Mutating a minibinder against an ABC transporter ATPase

The target is an ABC transporter ATPase from Cytophagales, or possibly one domain of it.

Target sequence: MIVPINELPATSRLWVYQADRDLTDEELEAIRPALYSFLDQWAAHGKALSAAGDFAFNRFLVIAVNEEQHGASGCSIDASVHFIKDLGNKLNINFFDRTKVLYLDKNDKINSKSLGEIKKEVIEGNLSPETRIFNTAVTTKKNFDDSFVINIKESWLNKWLPSTV

Starting binder: QSSEIKRAVFEEFYEELRENLEELRKELSERSDLTPEQRRMIRRRIRMYERYIARIERLIARLEEKEKAAQ

Folding the sequences together gives this model.
């Protein structure tokens, strides 16, 4: 059964799915209800999950479950992946893009680079340590709230930053 | 994606929402074993689906107007 995402405990399990393009406002207006309907009916072992979801930055699909009383099963997780895949296919969106690292440019617009490209930019000093990137590896609501948007210097890219002088 | 293809997808979402709303209305009217709290939660969910259906209807109507204006 769907609940407001801001009411979920910090320990709630969370998944982030990165789209291969920005969603339009029209697309978001239509797909939020579709997502909410899925989450409202989402269950494990015949029992409703306490679930929430939304879209972040017009690019990321986020779902979360309060597992304190009843957790997601392998089958229930498979059902959510199937739903997200079908949703994307209908709108020509790939929500499973693992090939790009996304960051915010100076104009607060999302830019993307491959893993190799962004590593090279960081090594060469072309991206400042304060550049904001998206940490799609977060797995809890607390980590999402605290660490989804982080600076390069606080991220896994930190080790490639040139020495400060 | 063309407006016609996008509108057809949104009409599919609309029909799915309507089906789910009717199931909730049926559950509320037909089940005698619901607690007052369960009934309140079903009514809250019905209102949520009603709002989302209204949003999708307006979106579909806007797309139809765009299609007519492009003719």
């Amino acid at each position: 059964m769907i609940v407001p995402i801001n009411e979920l405990p910090a320990t709630s399990r969370l998944w982030v799915y990165q789209a291969d393009r920005d969603l339009t406002d029209e697309e978001l207006e239509a797909i939020r209800p579709a997502l909410y309907s899925f989450l409202d009916q989402w269950a494990a072992h015949g029992k409703a999950l306490s679930a929430a979801g939304d879209f972040a930055f017009n690019r990321f699909l986020v779902i979360a479950v309060n597992e304190e009383q009843h957790g997601a099963s392998g089958c229930s997780i498979d059902a959510s992946v199937h739903f997200i895949k079908d949703l994307g296919n209908k709108l020509n969106i790939n929500f499973f893009d693992r090939t790009k690292v996304l960051y915010l440019d100076k104009n607060d617009k999302i830019n993307s680079k491959s893993l190799g490209e962004i590593k090279k930019e960081v090594i060469e000093g072309n991206l400042s340590p304060e550049t904001r990137i998206f940490n799609t590896a977060v797995t809890t609501k607390k980590n999402f709230d605290d660490s989804f948007v982080i600076n390069i210097k606080e991220s896994w890219l930190n080790k490639w930053l040139p020495s400060t002088v | 994606q063309s407006s016609e293809i996008k509108r057809a997808v949104f009409e599919e979402f609309y029909e799915e929402l309507r089906e789910n709303l009717e199931e909730l209305r049926k559950e509320l009217s037909e089940r005698s074993d619901l607690t007052p709290e369960q009934r309140r939660m079903i009514r809250r969910r019905i209102r949520m689906y009603e709002r989302y259906i209204a949003r999708i209807e307006r979106l579909i109507a806007r797309l139809e107007e765009k299609e007519k204006a492009a003719q």

All structures here are computed, and each effect on binding is estimated from the modelled interface rather than measured.

1. What does F13A do? In the binder's first helix, F13 lies against target A30, I31, A34, L87 and K90. Prediction: The design is far less likely to bind, by the model, and the start remains the running best. The binder can no longer be placed reliably, which suggests that the ring anchors it in this largely hydrophobic patch.

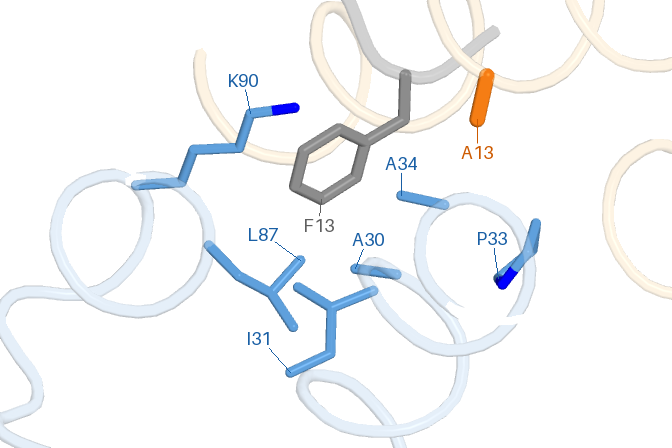
F13A by target A30, I31, P33, A34, L87 and K90, with the old side chain gray, the new one orange and target residues blue. Only one of the repeated predictions is pictured each time, with dashes for its possible hydrogen bonds; the description keeps to bonds found in a majority of the models.

2. How does R55T fare in the second helix, where R55 only grazes target E29? Prediction: It is a better predicted binder and becomes the running best. T55 rests on target P33, while binder Q1 loses its hydrogen bond to the target K90 backbone and binder L59 leaves target E26. A compact side chain against the proline ring probably outweighs those losses.

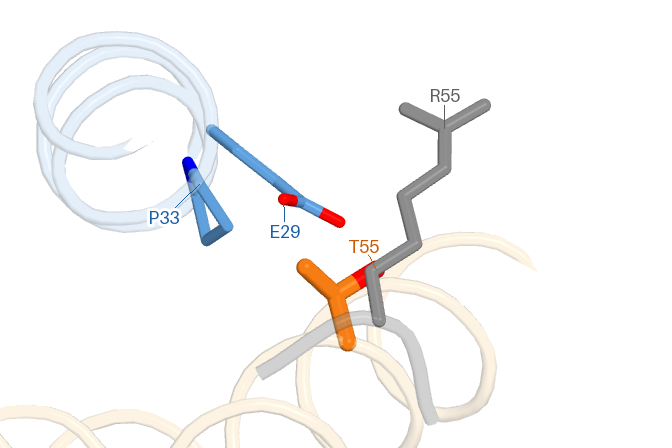
R55T beside target E29 and P33.

3. What comes of S2R, at the start of the first helix, where S2 has no lasting contact with the target? Prediction: The design is about level by the score, so S2 stays. Arginine finds no steady partner either, presumably because it sits too far away.

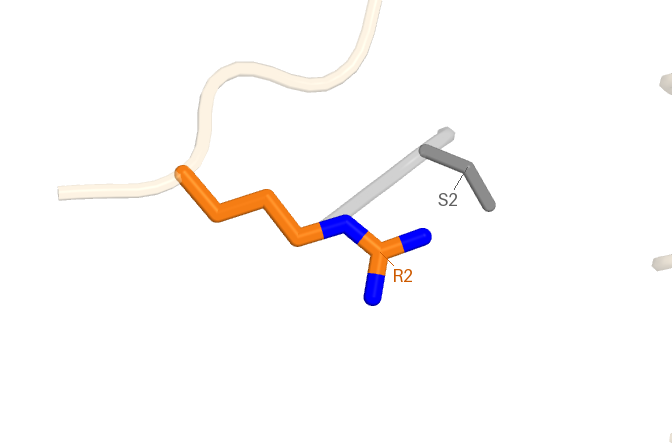
S2R, with the old binder overlaid on the new pose and no target residue near enough to draw.

4. What happens with Y52K, which replaces a second-helix ring lying on target P33 and Y36? Prediction: Predicted affinity falls, and Y52 stays. Lysine reaches the same residues, and binder M48 and Y49 gain contact with target Y36, while binder F13 loses target I31. A flexible, charged chain probably covers this surface less well than a flat ring.

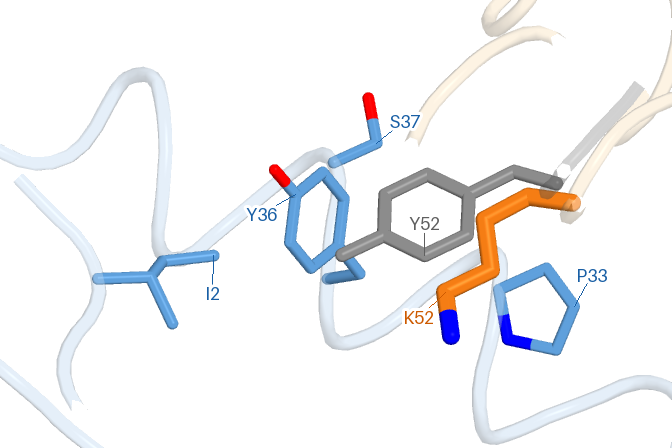
Y52K among target I2, P33, Y36 and S37.

5. Does M41N matter, given that M41 in the second helix leans on target M1? Prediction: The design is about as likely to bind, by the model, and is set aside. Asparagine only brushes target M1, so the contact between the methionines seems to contribute little.

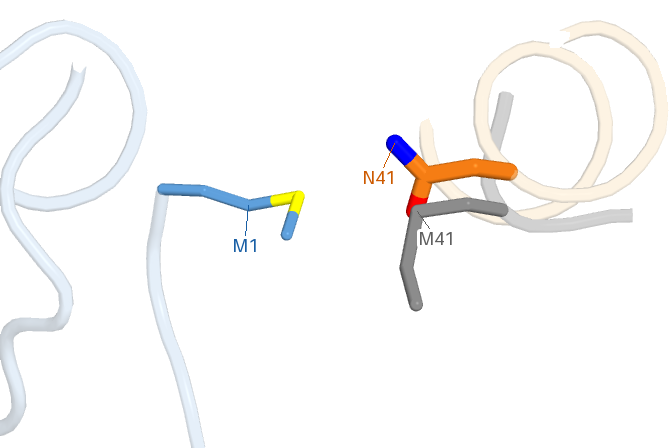
M41N next to target M1.

6. What is the effect of E12Y, where E12 in the first helix forms a salt bridge with target K90? Prediction: This is a poorer predicted binder, so E12 is kept. Tyrosine lies along the lysine, but a neutral ring apparently cannot make up for the lost charge pair.

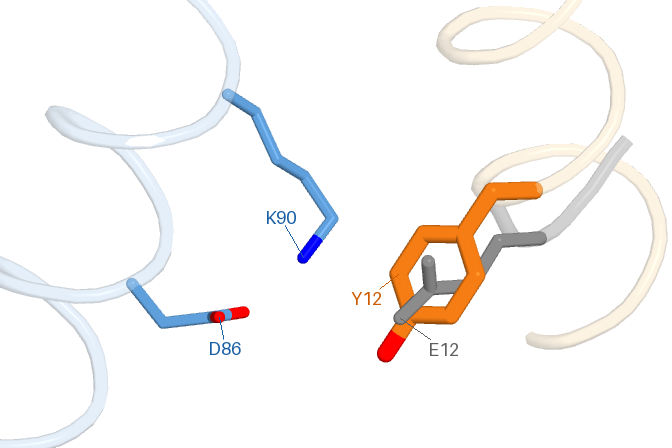
E12Y near target D86 and K90.

7. How about V9D, a turn earlier, where V9 rests against target K90? Prediction: Predicted affinity falls sharply, and V9 stays. Aspartate still touches K90, but binder E12 loses its salt bridge there. Binder F13 shifts from target I31 toward P33 and S37, and binder R44 meets target P4. The site probably suits a nonpolar group against the lysine's hydrocarbon stem, and a charge may disturb the nearby fit.

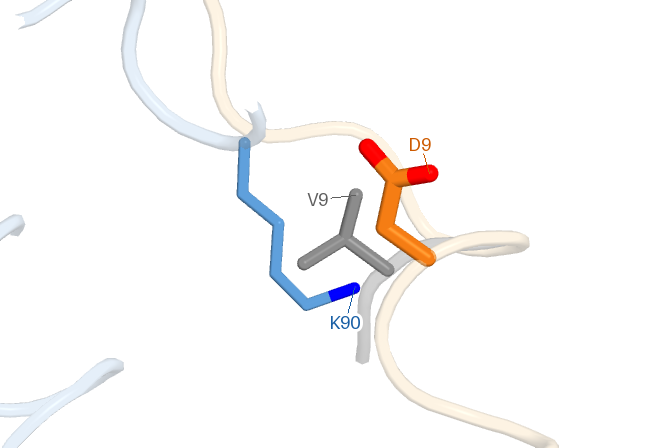
V9D beside target K90.

8. What follows from N20L, when N20 in the first helix hydrogen bonds to target S37? Prediction: The design is inferior by the score and is dropped. Leucine touches target Q41 instead, and binder F13 loses target I31. The likely cost is the hydrogen bond, which leucine's side chain cannot make.

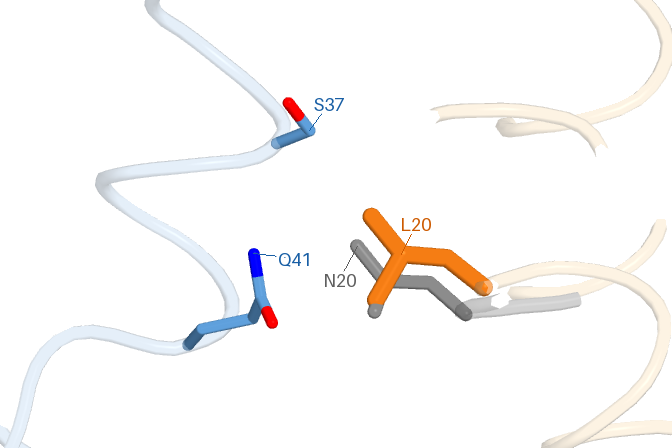
N20L with target S37 and Q41.

9. What does F13A do now that T55 is present? Here binder F13 contacts target I31, A34 and K90. Prediction: It is again a far poorer predicted binder, and F13 stays. Alanine makes no lasting contact, and binder T55 comes off target P33, although binder R44 reaches target P4. A methyl group seems much too small to fill the ring's place.

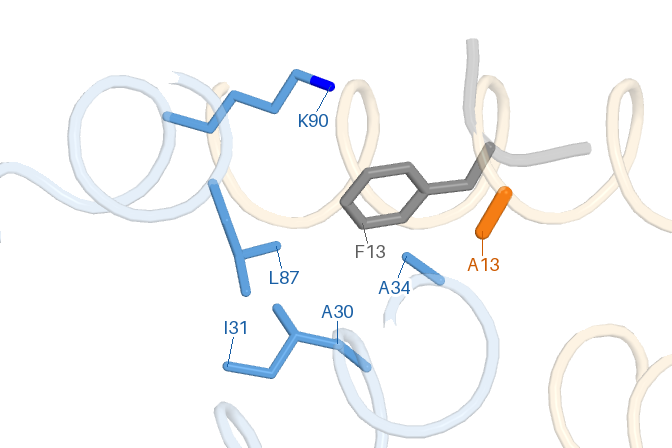
F13A by target A30, I31, A34, L87 and K90.

10. How does the charge reversal R58D play out in the second helix, where R58 just skims target E29? Prediction: Predicted affinity hardly moves, and R58 is retained. Aspartate sits near the like charge of E29. Binder V9 and L59 gain target L91 and E26 respectively, while binder F13 loses target I31. Any repulsion may be weak or offset by these shifts.

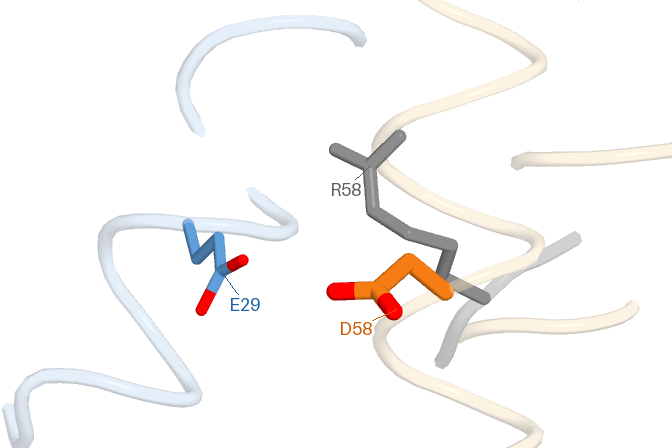
R58D next to target E29.

11. What does Y52W bring, where binder Y52 covers target P33 and Y36? Prediction: The design is superior by the score, and Y52W joins R55T in the running best. Tryptophan keeps those contacts and extends to target S37. Together with the lysine result, this suggests that the surface favors a broad aromatic face.

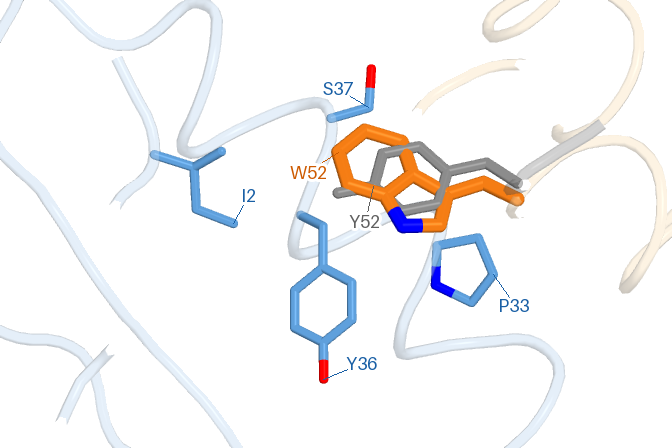
Y52W among target I2, P33, Y36 and S37.

12. What if F13Y adds a hydroxyl to the ring that now touches target A30, A34 and L87? Prediction: By the model, binding becomes less likely, so F13 remains. Tyrosine contacts target A34 and K90 but gives up A30 and L87, and binder L17 loses target P33. The polar hydroxyl probably keeps the ring from settling into the hydrophobic patch.

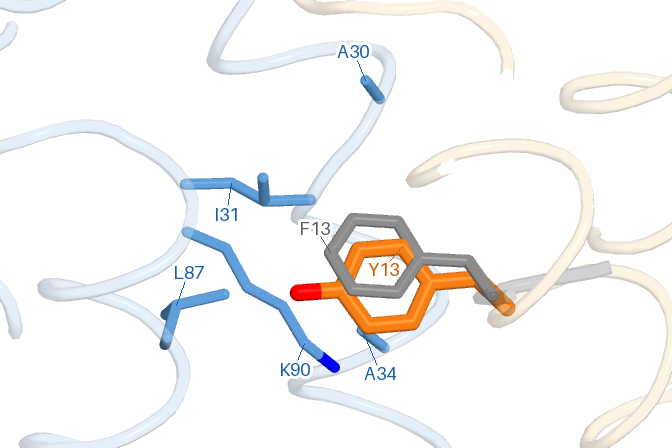
F13Y by target A30, I31, A34, L87 and K90.

13. How does R44W compare, at a second-helix position where arginine scarcely reaches target P4? Prediction: It is an equivalent predicted binder, near enough, and is not carried forward. Tryptophan lies on target I2 and P4, and other contacts rearrange: binder Y49 gains a hydrogen bond to target S37, for example, while binder F13 and I56 lose target A30. Gains and losses may cancel.

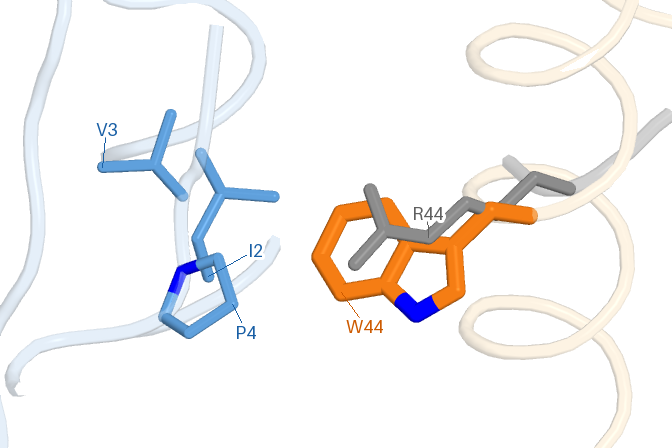
R44W near target I2, V3 and P4.

14. What results from L17V, which shortens a first-helix side chain touching target P33? Prediction: Predicted affinity holds about steady, and L17 stays. Valine still reaches P33, while binder V9 gains target L91 and binder I56 loses target A30. Either aliphatic side chain appears to serve here.

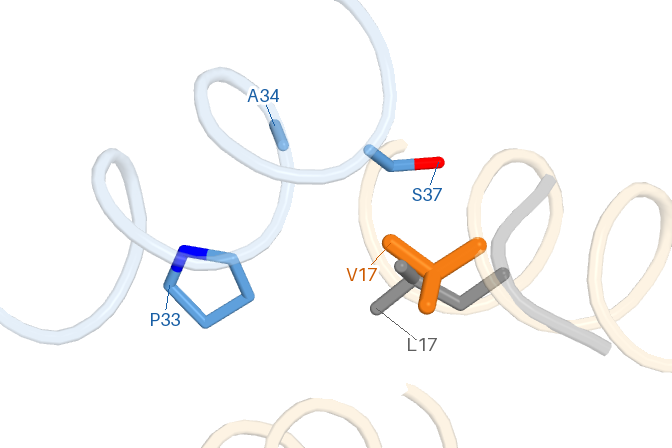
L17V with target P33, A34 and S37.

15. What does F10Y change in the first helix, where F10 sits against target A30? Prediction: Predicted affinity rises, and the running best takes on F10Y. Tyrosine keeps A30 and hydrogen bonds to target E26, while binder F13 gains target K90. This hydroxyl probably helps because it finds a polar partner while the ring keeps its contact.

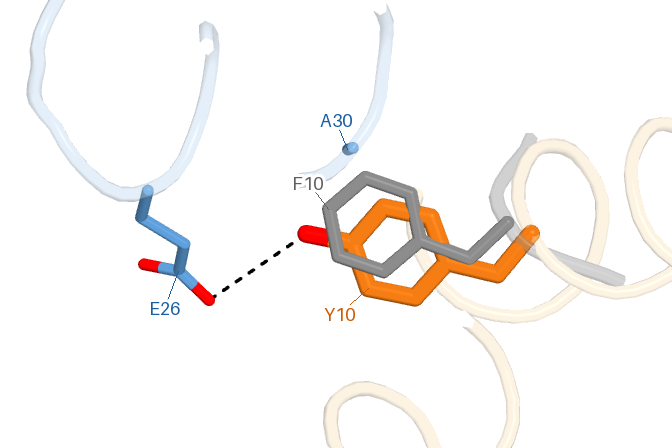
F10Y beside target E26 and A30.

16. How does R62F fare, given that R62 in the second helix forms a salt bridge with target E29? Prediction: The design roughly ties by the score, and R62 is kept. Phenylalanine only grazes target E26. Binder V9 gains target L91, binder F13 loses target I31 and K90, and binder T55 loses target P33. The contacts do not explain why these losses cost so little.

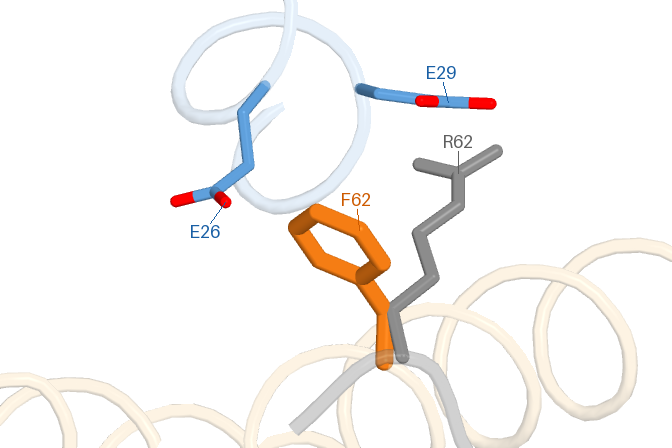
R62F near target E26 and E29.

The best design overall is F10Y+Y52W+R55T, a far better predicted binder than the start, with a confidently modelled interface.

Final binder: QSSEIKRAVYEEFYEELRENLEELRKELSERSDLTPEQRRMIRRRIRMYERWIATIERLIARLEEKEKAAQ

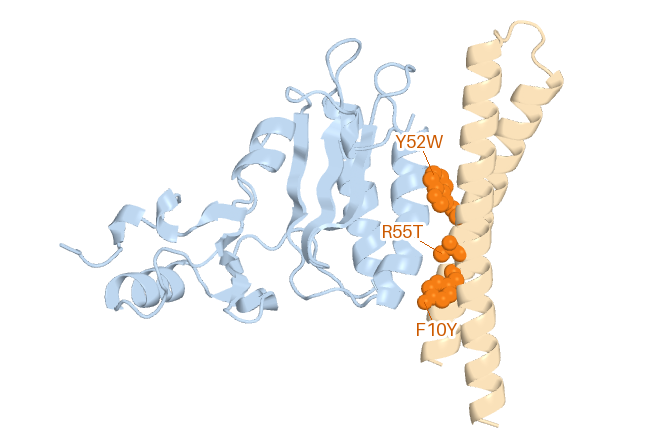
The final complex, with the target pale blue, the binder pale orange and the side chains of F10Y+Y52W+R55T as orange spheres.

What does this target want from a binder? On the first helix, the predictions favor phenylalanine at 13 in the patch formed by target A30, I31, A34 and L87. They also favor nonpolar V9 and acidic E12 against target K90, and hydrogen bonds from binder Y10 and N20 to target E26 and S37. On the second helix, they favor a broad aromatic at 52 over target P33, Y36 and S37, and a compact threonine at 55 against P33. Binder R45 and Y49 make polar contacts with target D40, but their importance is untested.

The predictions weigh most heavily against alanine at binder position 13 and aspartate at 9. They also disfavor a hydroxyl on the ring at 13, lysine at 52, and trading the polar bonds at 12 or 20 for simple packing. The mutations tried at 2, 17, 41, 44, 58 and 62 leave predicted affinity about the same.